The target is a flavodoxin-like domain-containing protein from Actinomycetota.

Target sequence: MRILVAVATRHGATREIAENIATAATSALTDAGVWSEVEVRDASLVTSTDGFDAVVVGSAVYMGHWLDPATKFAEAFEVELRRVPVWVFSSGPVGDRDHPTDEPAGAADMVMRLGARGHRLFGGKIDRHALRLPERAMVAALRVKDGDYRDWPSIRAWGREIGMSLAKAEVAGSAS

Starting minibinder sequence: SSEEEREMERVMMELARLVFALSRLRREGKEDSQEYRDVEREKEEFIEDNRRLLYDFLYYIFDS

The predicted pose of the binder on its target:
Amino acid sequence: MRILVAVATRHGATREIAENIATAATSALTDAGVWSEVEVRDASLVTSTDGFDAVVVGSAVYMGHWLDPATKFAEAFEVELRRVPVWVFSSGPVGDRDHPTDEPAGAADMVMRLGARGHRLFGGKIDRHALRLPERAMVAALRVKDGDYRDWPSIRAWGREIGMSLAKAEVAGSAS
Amino acid sequence: SSEEEREMERVMMELARLVFALSRLRREGKEDSQEYRDVEREKEEFIEDNRRLLYDFLYYIFDS
Repeated sequence: MRILVAVATRHGATREIAENIATAATSALTDAGVWSEVEVRDASLVTSTDGFDAVVVGSAVYMGHWLDPATKFAEAFEVELRRVPVWVFSSGPVGDRDHPTDEPAGAADMVMRLGARGHRLFGGKIDRHALRLPERAMVAALRVKDGDYRDWPSIRAWGREIGMSLAKAEVAGSAS
Repeated sequence: SSEEEREMERVMMELARLVFALSRLRREGKEDSQEYRDVEREKEEFIEDNRRLLYDFLYYIFDS
């Protein structure tokens, strides 16, 4: 079982999410007795999806949109991706703010385009040193604290769900 | 859309200008001045007038 996790990130926080998903999926496949190789790659550096049995695509959300590398990856490999199991995730500002939404920006289009089996929105990380100066001014004026909002238990649980789903499909395919 | 992105950028830049003006006045020792109080009021009014757009922008921008 070879799995690609293709991720777009500005400063690495979303790549760390992808890596935890990969580790959790590997753990679930190992527990089920299914050999696996899970690779995390920057979406911009993927030149082929050949030889992968499943794909996870993830992106940080910036100004309401997925980052260009993730969108371009989905466009470039849409035909190939529709032939394998695909999961999609976004990282964005969620958690204890005034009214966090479960509706991720652009995710519905991506799910439909790739025939994805699921989508999740995870909390991201706000690092003020990664922000442009006007963005820092806005964050300060709105009294938003920078910090790490990533829910590692939820991220790892979703990675295990992916691994268990693929293990179940592998066993079912082998038995038939 | 790109039009929504341009509007979000304009609103963010205007808020930033008001914040920078307050910082400049503080460095000049003018935080007890009428000028400082006027800019502070303008900033708070701008935030209230644009609350939905500012929080939509914040909601979607700080995940990288």

All structures and binding changes described here are computed predictions, not measurements.

In the presence of I61V/F62G/S64R, predicted binding to the target appears enhanced. These swaps sit at the end of the binder's second helix and in its tail. The smaller V61 trades the target's E135 for the nonpolar I126 and L131. G62 gives up the ring that lay against target I126, and its backbone hydrogen bonds to that of K125. Where serine only grazed the target's H11 and K125, R64 hydrogen bonds to both and rests against A130 and L131. Shedding bulk may let the chain settle along these loops, though no swap is tested alone. This design becomes the template, the best so far, on which further swaps are made.

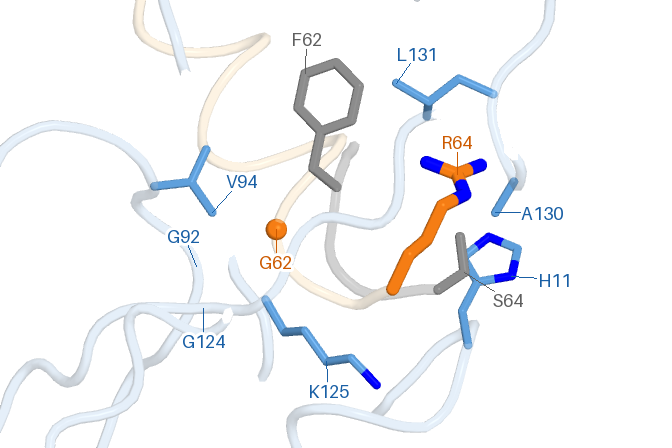
S64R and F62G near target H11, K125, A130 and L131, with old side chains gray, new ones orange and target residues blue. Only one of the repeated predictions is pictured each time, with dashes for its possible hydrogen bonds; the text goes by what most predictions agree on, which may be fewer bonds.

Predicted binding strength for E4I/D56P/Y59R seems lower than for the template. I4, in the first helix, gains contact with target H65. In the second helix, however, P56 leaves target M63, and R59 loses the tyrosine's hold on target V61, G92 and P93. The binder also shifts. Proline lacks the backbone hydrogen that a helix relies on, so distortion may add to the lost packing. The template stays.

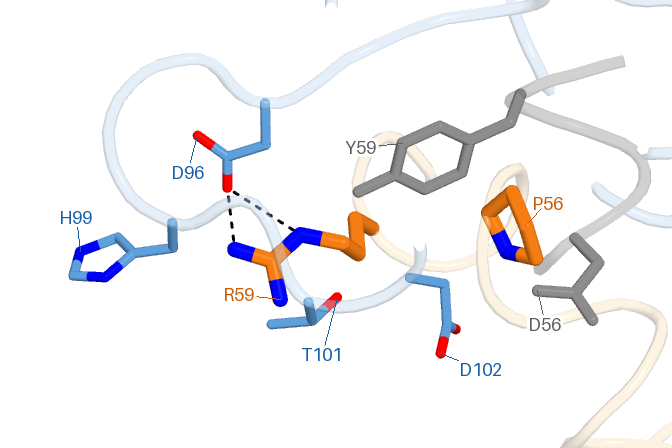
Y59R and D56P, with the old binder overlaid on the new pose, beside target H99, T101 and D102.

The M12L/D56Q/Y60D design is predicted to bind more strongly than the template. L12 keeps methionine's place against P134, E135 and M138 on a target helix. Q56 reaches the target's G64 as well as M63. D60 still touches target Y62, but exchanges the tyrosine's hydrogen bond to E135 for one to the backbone of M63. A closer fit to that target loop is a reasonable explanation, and all three swaps carry forward.

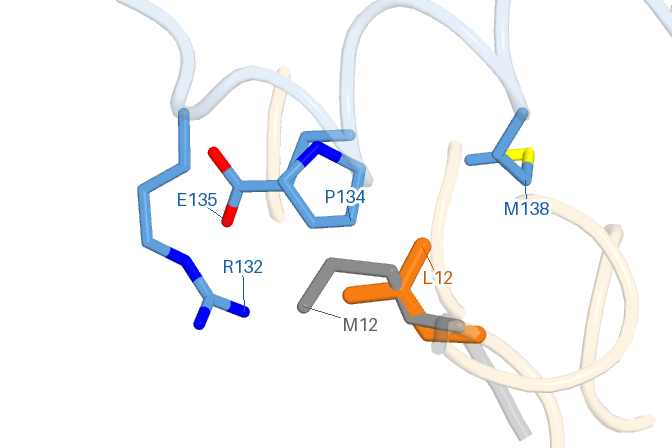
M12L among target R132, P134, E135 and M138.

With D60L/D63M in place, the modelled binder plausibly binds much worse. The binder's D63 had been hydrogen bonding to target T9 and T14 and to the backbone of R10, H11, A13 and T14. Methionine keeps only the contact with A60. Leucine at binder position 60 likewise drops the bond to the target's M63 backbone. Greasy side chains cannot satisfy these polar groups, which probably explains the loss. Both swaps are discarded.

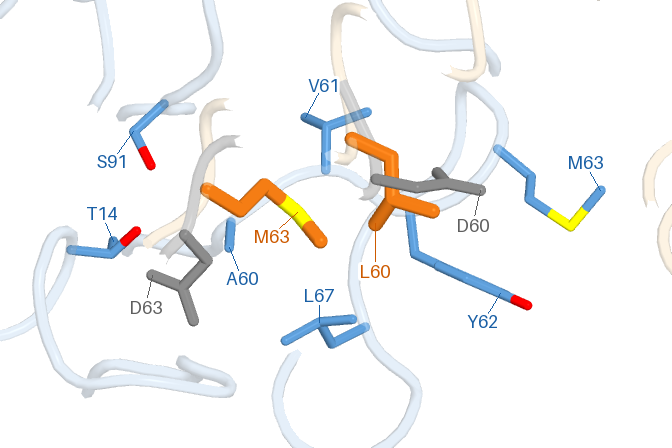
D63M and D60L with target T14, A60, Y62 and M63.

Computed affinity following G62Q/R64T turns out lower. Q62 adds contacts with target P93, V94, G124 and I126. T64 loses arginine's hydrogen bond to target H11 and its contact with L131, but finds the backbone of D127. Farther up the helix, the binder's L54 comes off target M138, and its L58 comes off V94. The gains near the tail may be paid for in hydrophobic packing elsewhere, and the template is unchanged.

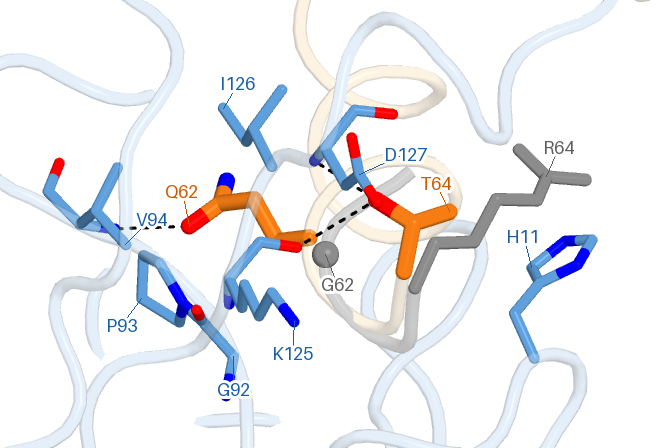
R64T and G62Q beside target H11, P93, V94, K125 and D127.

In the presence of Y59T/D63N, modelled binding appears enhanced. T59 covers target V61, G92 and P93 with a much smaller side chain, giving up L121 and D102. N63 leaves the aspartate's partners around target T9 to T14 and instead hydrogen bonds to target S91 and the backbone of target V61. Unlike aspartate, asparagine can donate hydrogen bonds as well as accept them, which may suit this site. The binder's R64 also leaves target H11 and K125, and now forms a salt bridge with E135. The pair joins the template.

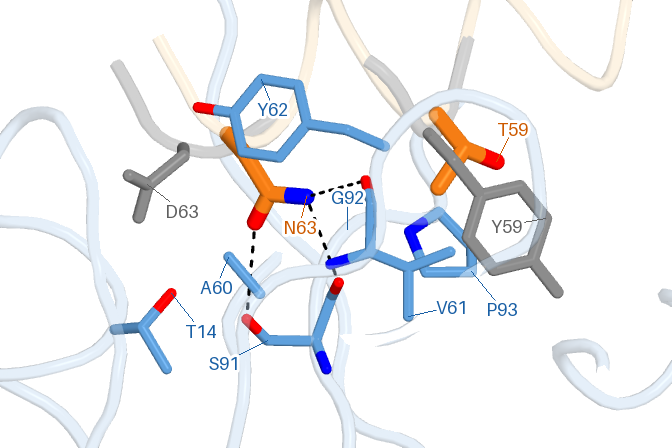
D63N and Y59T with target V61, Y62, S91, G92 and P93.

Expected binding strength for F20W/L58F/R64K is far lower than for the template. No reliable pose emerges, so only the old contacts can guide us. The binder's F20 lay on target L133 and A137, its L58 among V94, L142 and V144, and its R64 against L131 and E135. Larger rings might crowd those hydrophobic sites, but the cause is unresolved. None of the swaps is kept.

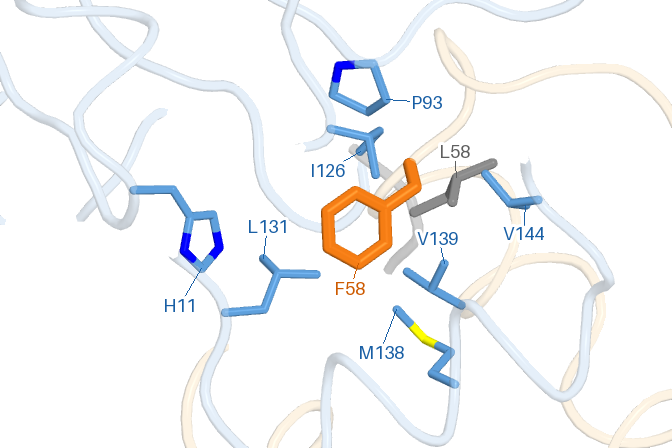
L58F near target P93, I126, M138, V139 and V144.

The M8F/G62D/R64H design is predicted to bind much less strongly than the template. Binder position 8 moves from target M63 to M138. D62 abandons the backbone bond with target K125 in favor of H11 and A13, while H64 loses the E135 salt bridge and only brushes A130. The binder shifts, and its F57 lifts off target E135 and M138. The new contacts apparently cannot replace these anchors, so the template stands.

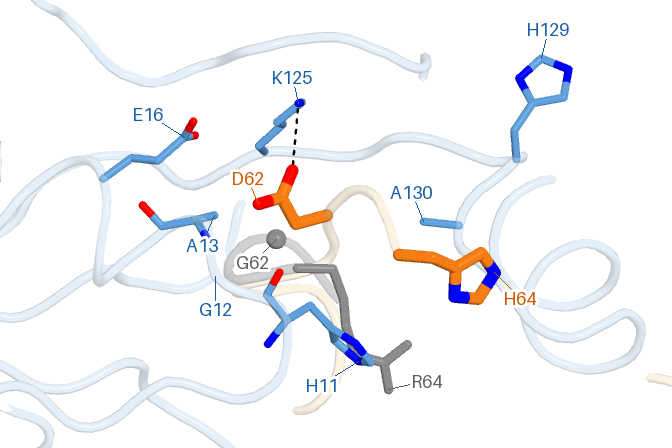
G62D and R64H, with the old binder overlaid on the new pose, near target H11, A13, K125 and A130.

With M13L/L54E/Q56I/D60Q in place, the binder is expected to bind far worse. L13 still touches target P134. E54 loses target M138 and places a charge against the nonpolar L142, while I56 loses target G64. Q60 keeps neither the contact with target Y62 nor the hydrogen bond to the M63 backbone, perhaps because it is too long. Both that lost bond and the misplaced charge are suspects, and the design is dropped.

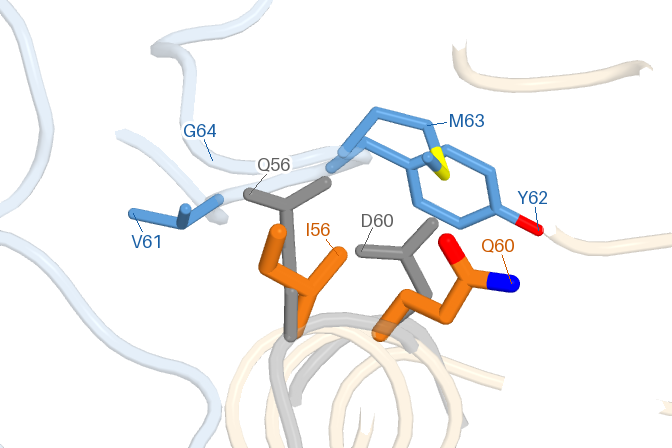
D60Q and Q56I along target V61, Y62, M63 and G64.

Predicted affinity following L15M/F20R/D60L turns out much lower, and the binder cannot be placed with confidence. In the template, the first helix sets L15 on target M138 and A141, and F20 on L133 and A137. Arginine would bring charge to this oily surface, and L60 cannot make aspartate's hydrogen bond to target M63. D60L has now featured in two large losses, though never alone. The template is retained.

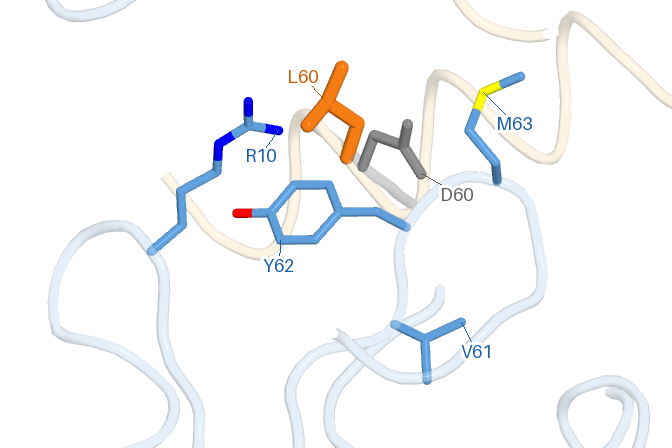
D60L beside target R10, V61, Y62 and M63.

In the presence of E5R/L12D/R52E/L54H, computed binding appears greatly diminished, again without a dependable pose. The binder's E5 and R52 hardly reached the target, whereas L12 and L54 both pressed on target M138, one from each helix. Replacing those leucines with charged or polar groups is the likelier source of trouble. These swaps go no further.

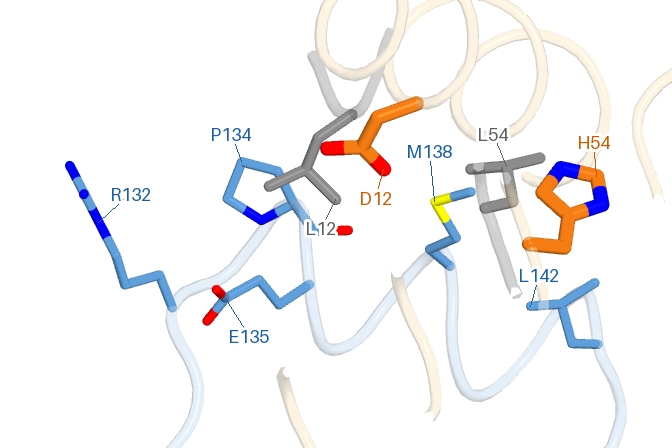
L12D and L54H with target P134, E135, M138 and L142.

Modelled binding strength for L12I/Q56F/R64Y seems far below the template's. I12 and F56 keep the same target neighbors as their predecessors, but Y64 loses target L131 and the E135 salt bridge and finds no lasting partner. The pose moves, and the binder's D60 loses its bond to the target's M63 backbone. Arginine may help hold the tail in position, and the template keeps it.

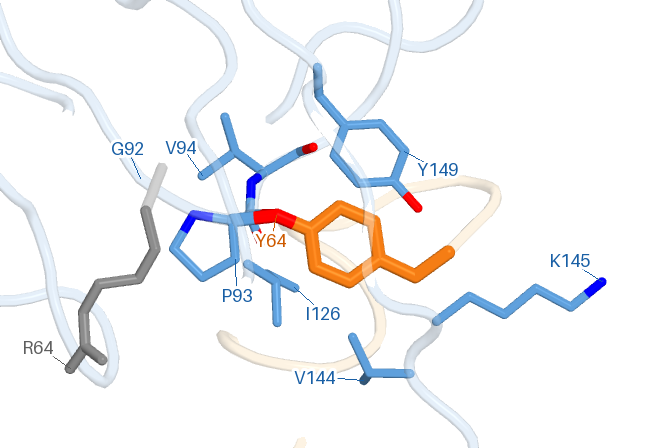
R64Y, with the old binder overlaid on the new pose, near target P93, V94, I126, V144 and Y149.

The E9D/M13G/F20W/V61P design is expected to bind much less strongly than the template, and yields no trustworthy pose. D9 shortens the side chain that paired with target R132, G13 removes the one resting on P134, and W20 enlarges the ring on L133 and A137. P61 replaces the valine touching target L131. Glycine and proline also tend to destabilize helices, so several causes are possible. The design is set aside.

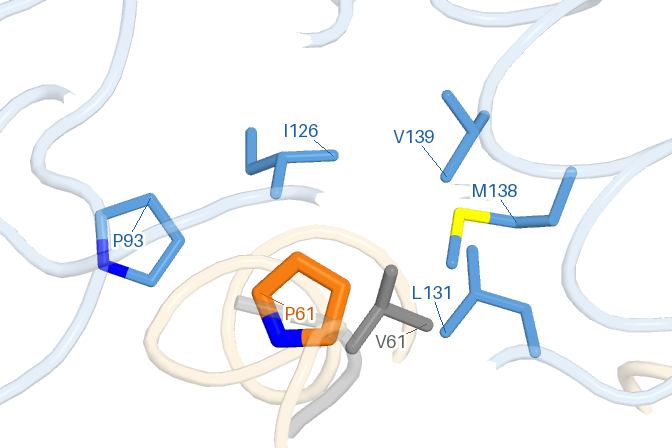
V61P among target P93, I126, L131, M138 and V139.

With E45A/R51K in place, the modelled binder plausibly binds about the same. Both positions lie in the second helix, and neither makes sustained contact with the target before or after the swap, which fits the neutral result. The template remains as it was.

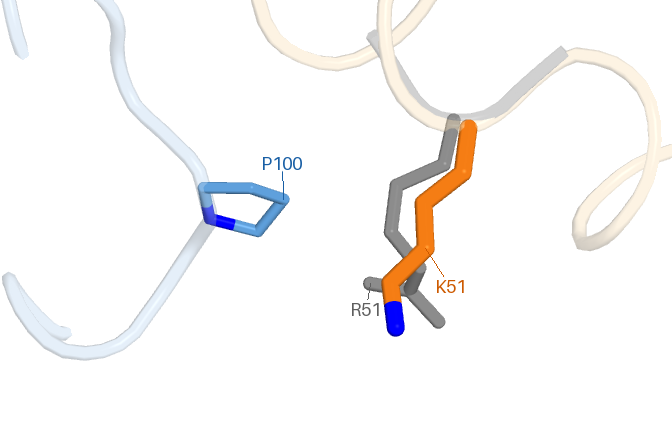
R51K with target P100.

Computed affinity following L53I/F57I/R64Q turns out much lower. Binder position 53 stays out of the interface. I57 keeps target M138 but no longer reaches E135, and Q64 gives up the salt bridge to that same glutamate, turning toward H11 and K125. The binder's Q56 and T59 also slip off target M63 and P93, respectively. Although binder V61 picks up E135, this seems too little compensation, and the swaps are rejected.

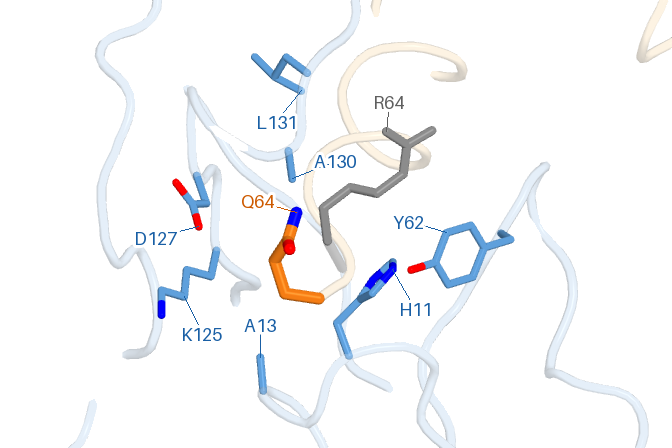
R64Q near target H11, K125, A130 and L131.

In the presence of E9Q/L12Y/M13V, predicted binding appears sharply diminished. Neutral Q9 loses the salt bridge to target R132. Y12 keeps target M138 but loses P134 and E135, and V13 also parts from P134. Farther along, the binder's A16 and F20 lose target P134 and A137, respectively. This suggests the first helix is peeling away, perhaps pushed by the bulky tyrosine. The template holds.

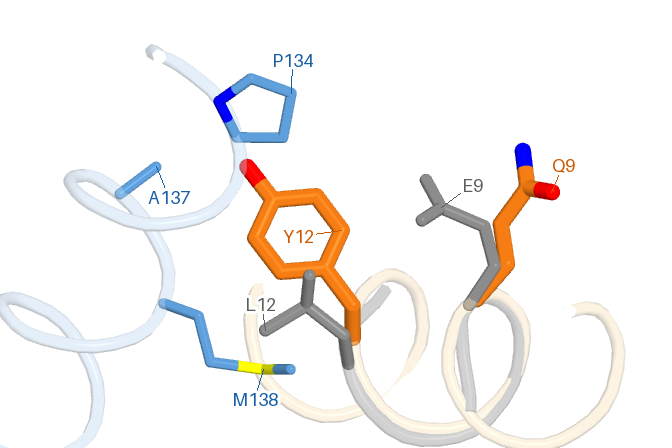
L12Y and E9Q, with the old binder overlaid on the new pose, beside target P134, A137 and M138.

Expected binding strength for E5N/E9A/L58A/G62Y is far lower than for the template, and the pose is uncertain. The binder's E5 was peripheral, but A9 cannot form a salt bridge with target R132, and A58 removes most of the side chain that met V94, L142 and V144. Tyrosine also adds bulk where the binder's G62 approached the backbone of target K125. Any of these could contribute, and nothing carries forward.

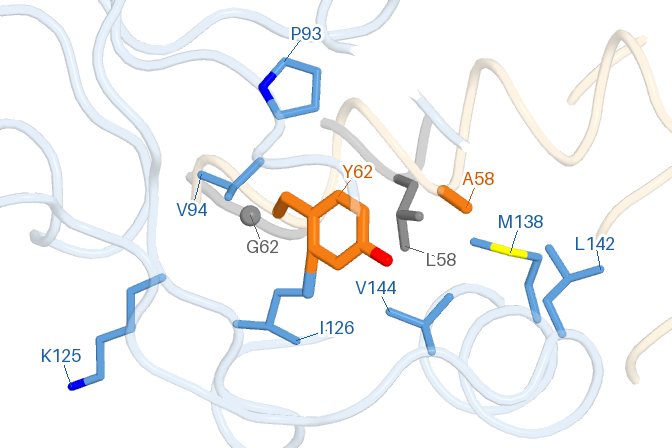
G62Y and L58A with target V94, K125, I126, L142 and V144.

The L12Q/R52K/F57M design is predicted to bind less strongly than the template. K52, like arginine, merely skims target D102. Q12 keeps target P134 but loses E135 and M138, and M57 also loses E135. The binder's E9 no longer pairs with target R132, while its R64 now lies near that like charge. Thinner packing and charge repulsion may both matter, and the template is kept.

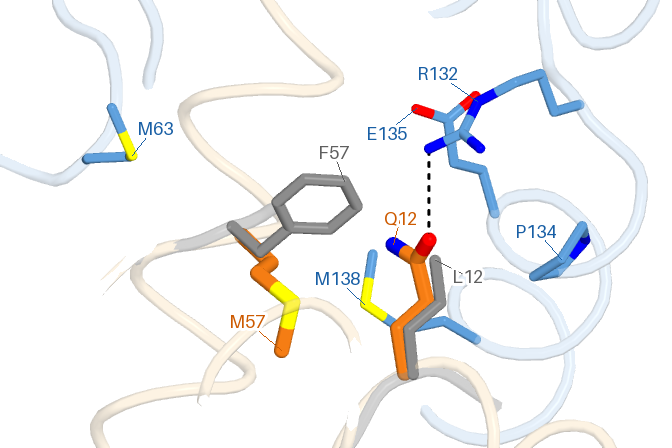
L12Q and F57M among target R132, P134, E135 and M138.

With M8A/R51K/R52K/D60N in place, the modelled binder plausibly binds better. A8 still touches target M63, and neither lysine engages the target consistently. N60 retains aspartate's contacts, including the hydrogen bond to the target's M63 backbone, so a negative charge seems unnecessary there. Nearby, the binder's V61 gains target E135, and its N63 trades a hydrogen bond with target Y62 for one to the G92 backbone. These small differences do not clearly explain the gain. All four swaps are adopted.

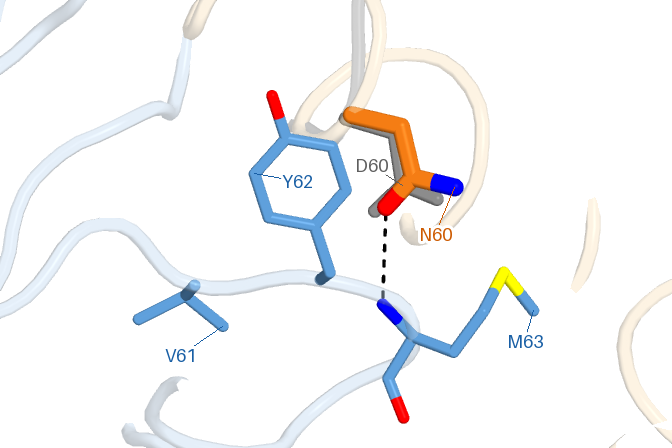
D60N beside target V61, Y62 and M63.

That design is the best overall, with a confidently modelled interface and far better predicted binding than the starting binder. It carries M8A/M12L/R51K/R52K/D56Q/Y59T/Y60N/I61V/F62G/D63N/S64R.

Final sequence: SSEEEREAERVLMELARLVFALSRLRREGKEDSQEYRDVEREKEEFIEDNKKLLYQFLTNVGNR

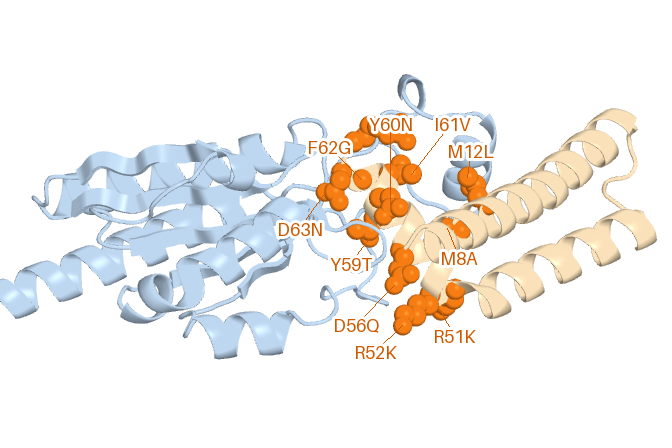
The whole final complex, with the target pale blue, the binder pale orange and side chains that differ from the start as orange spheres.

Because the swaps came in groups, the preferences of single positions remain inferences. The predictions favor a hydrophobic binder face over the target's L133 to L142 helix. The binder's first helix supplies L12, M13, L15, A16, V19 and F20, with E9 pairing with target R132 at the edge. Its second helix adds I47, L54, F57 and L58, the last also reaching target V94 and V144.

Against the target's loops, the predictions favor compact side chains and well-placed hydrogen bonds. On the binder, this means threonine at 59, valine at 61 and glycine at 62, where the backbone meets target K125. Position 60 suits asparagine or aspartate, bonded to the backbone of target M63, with binder Q56 alongside. Position 63 suits asparagine, bonded to target S91 and nearby backbone, and position 64 suits an arginine that can reach target E135.

The predictions argue against polar or charged replacements on the hydrophobic face, larger rings at binder positions 20 and 58, bulk at 12 and 62, greasy side chains at 60 and 63, proline within the second helix, and the loss of either salt bridge. Binder positions 45 and 51, away from the interface, appear to tolerate change.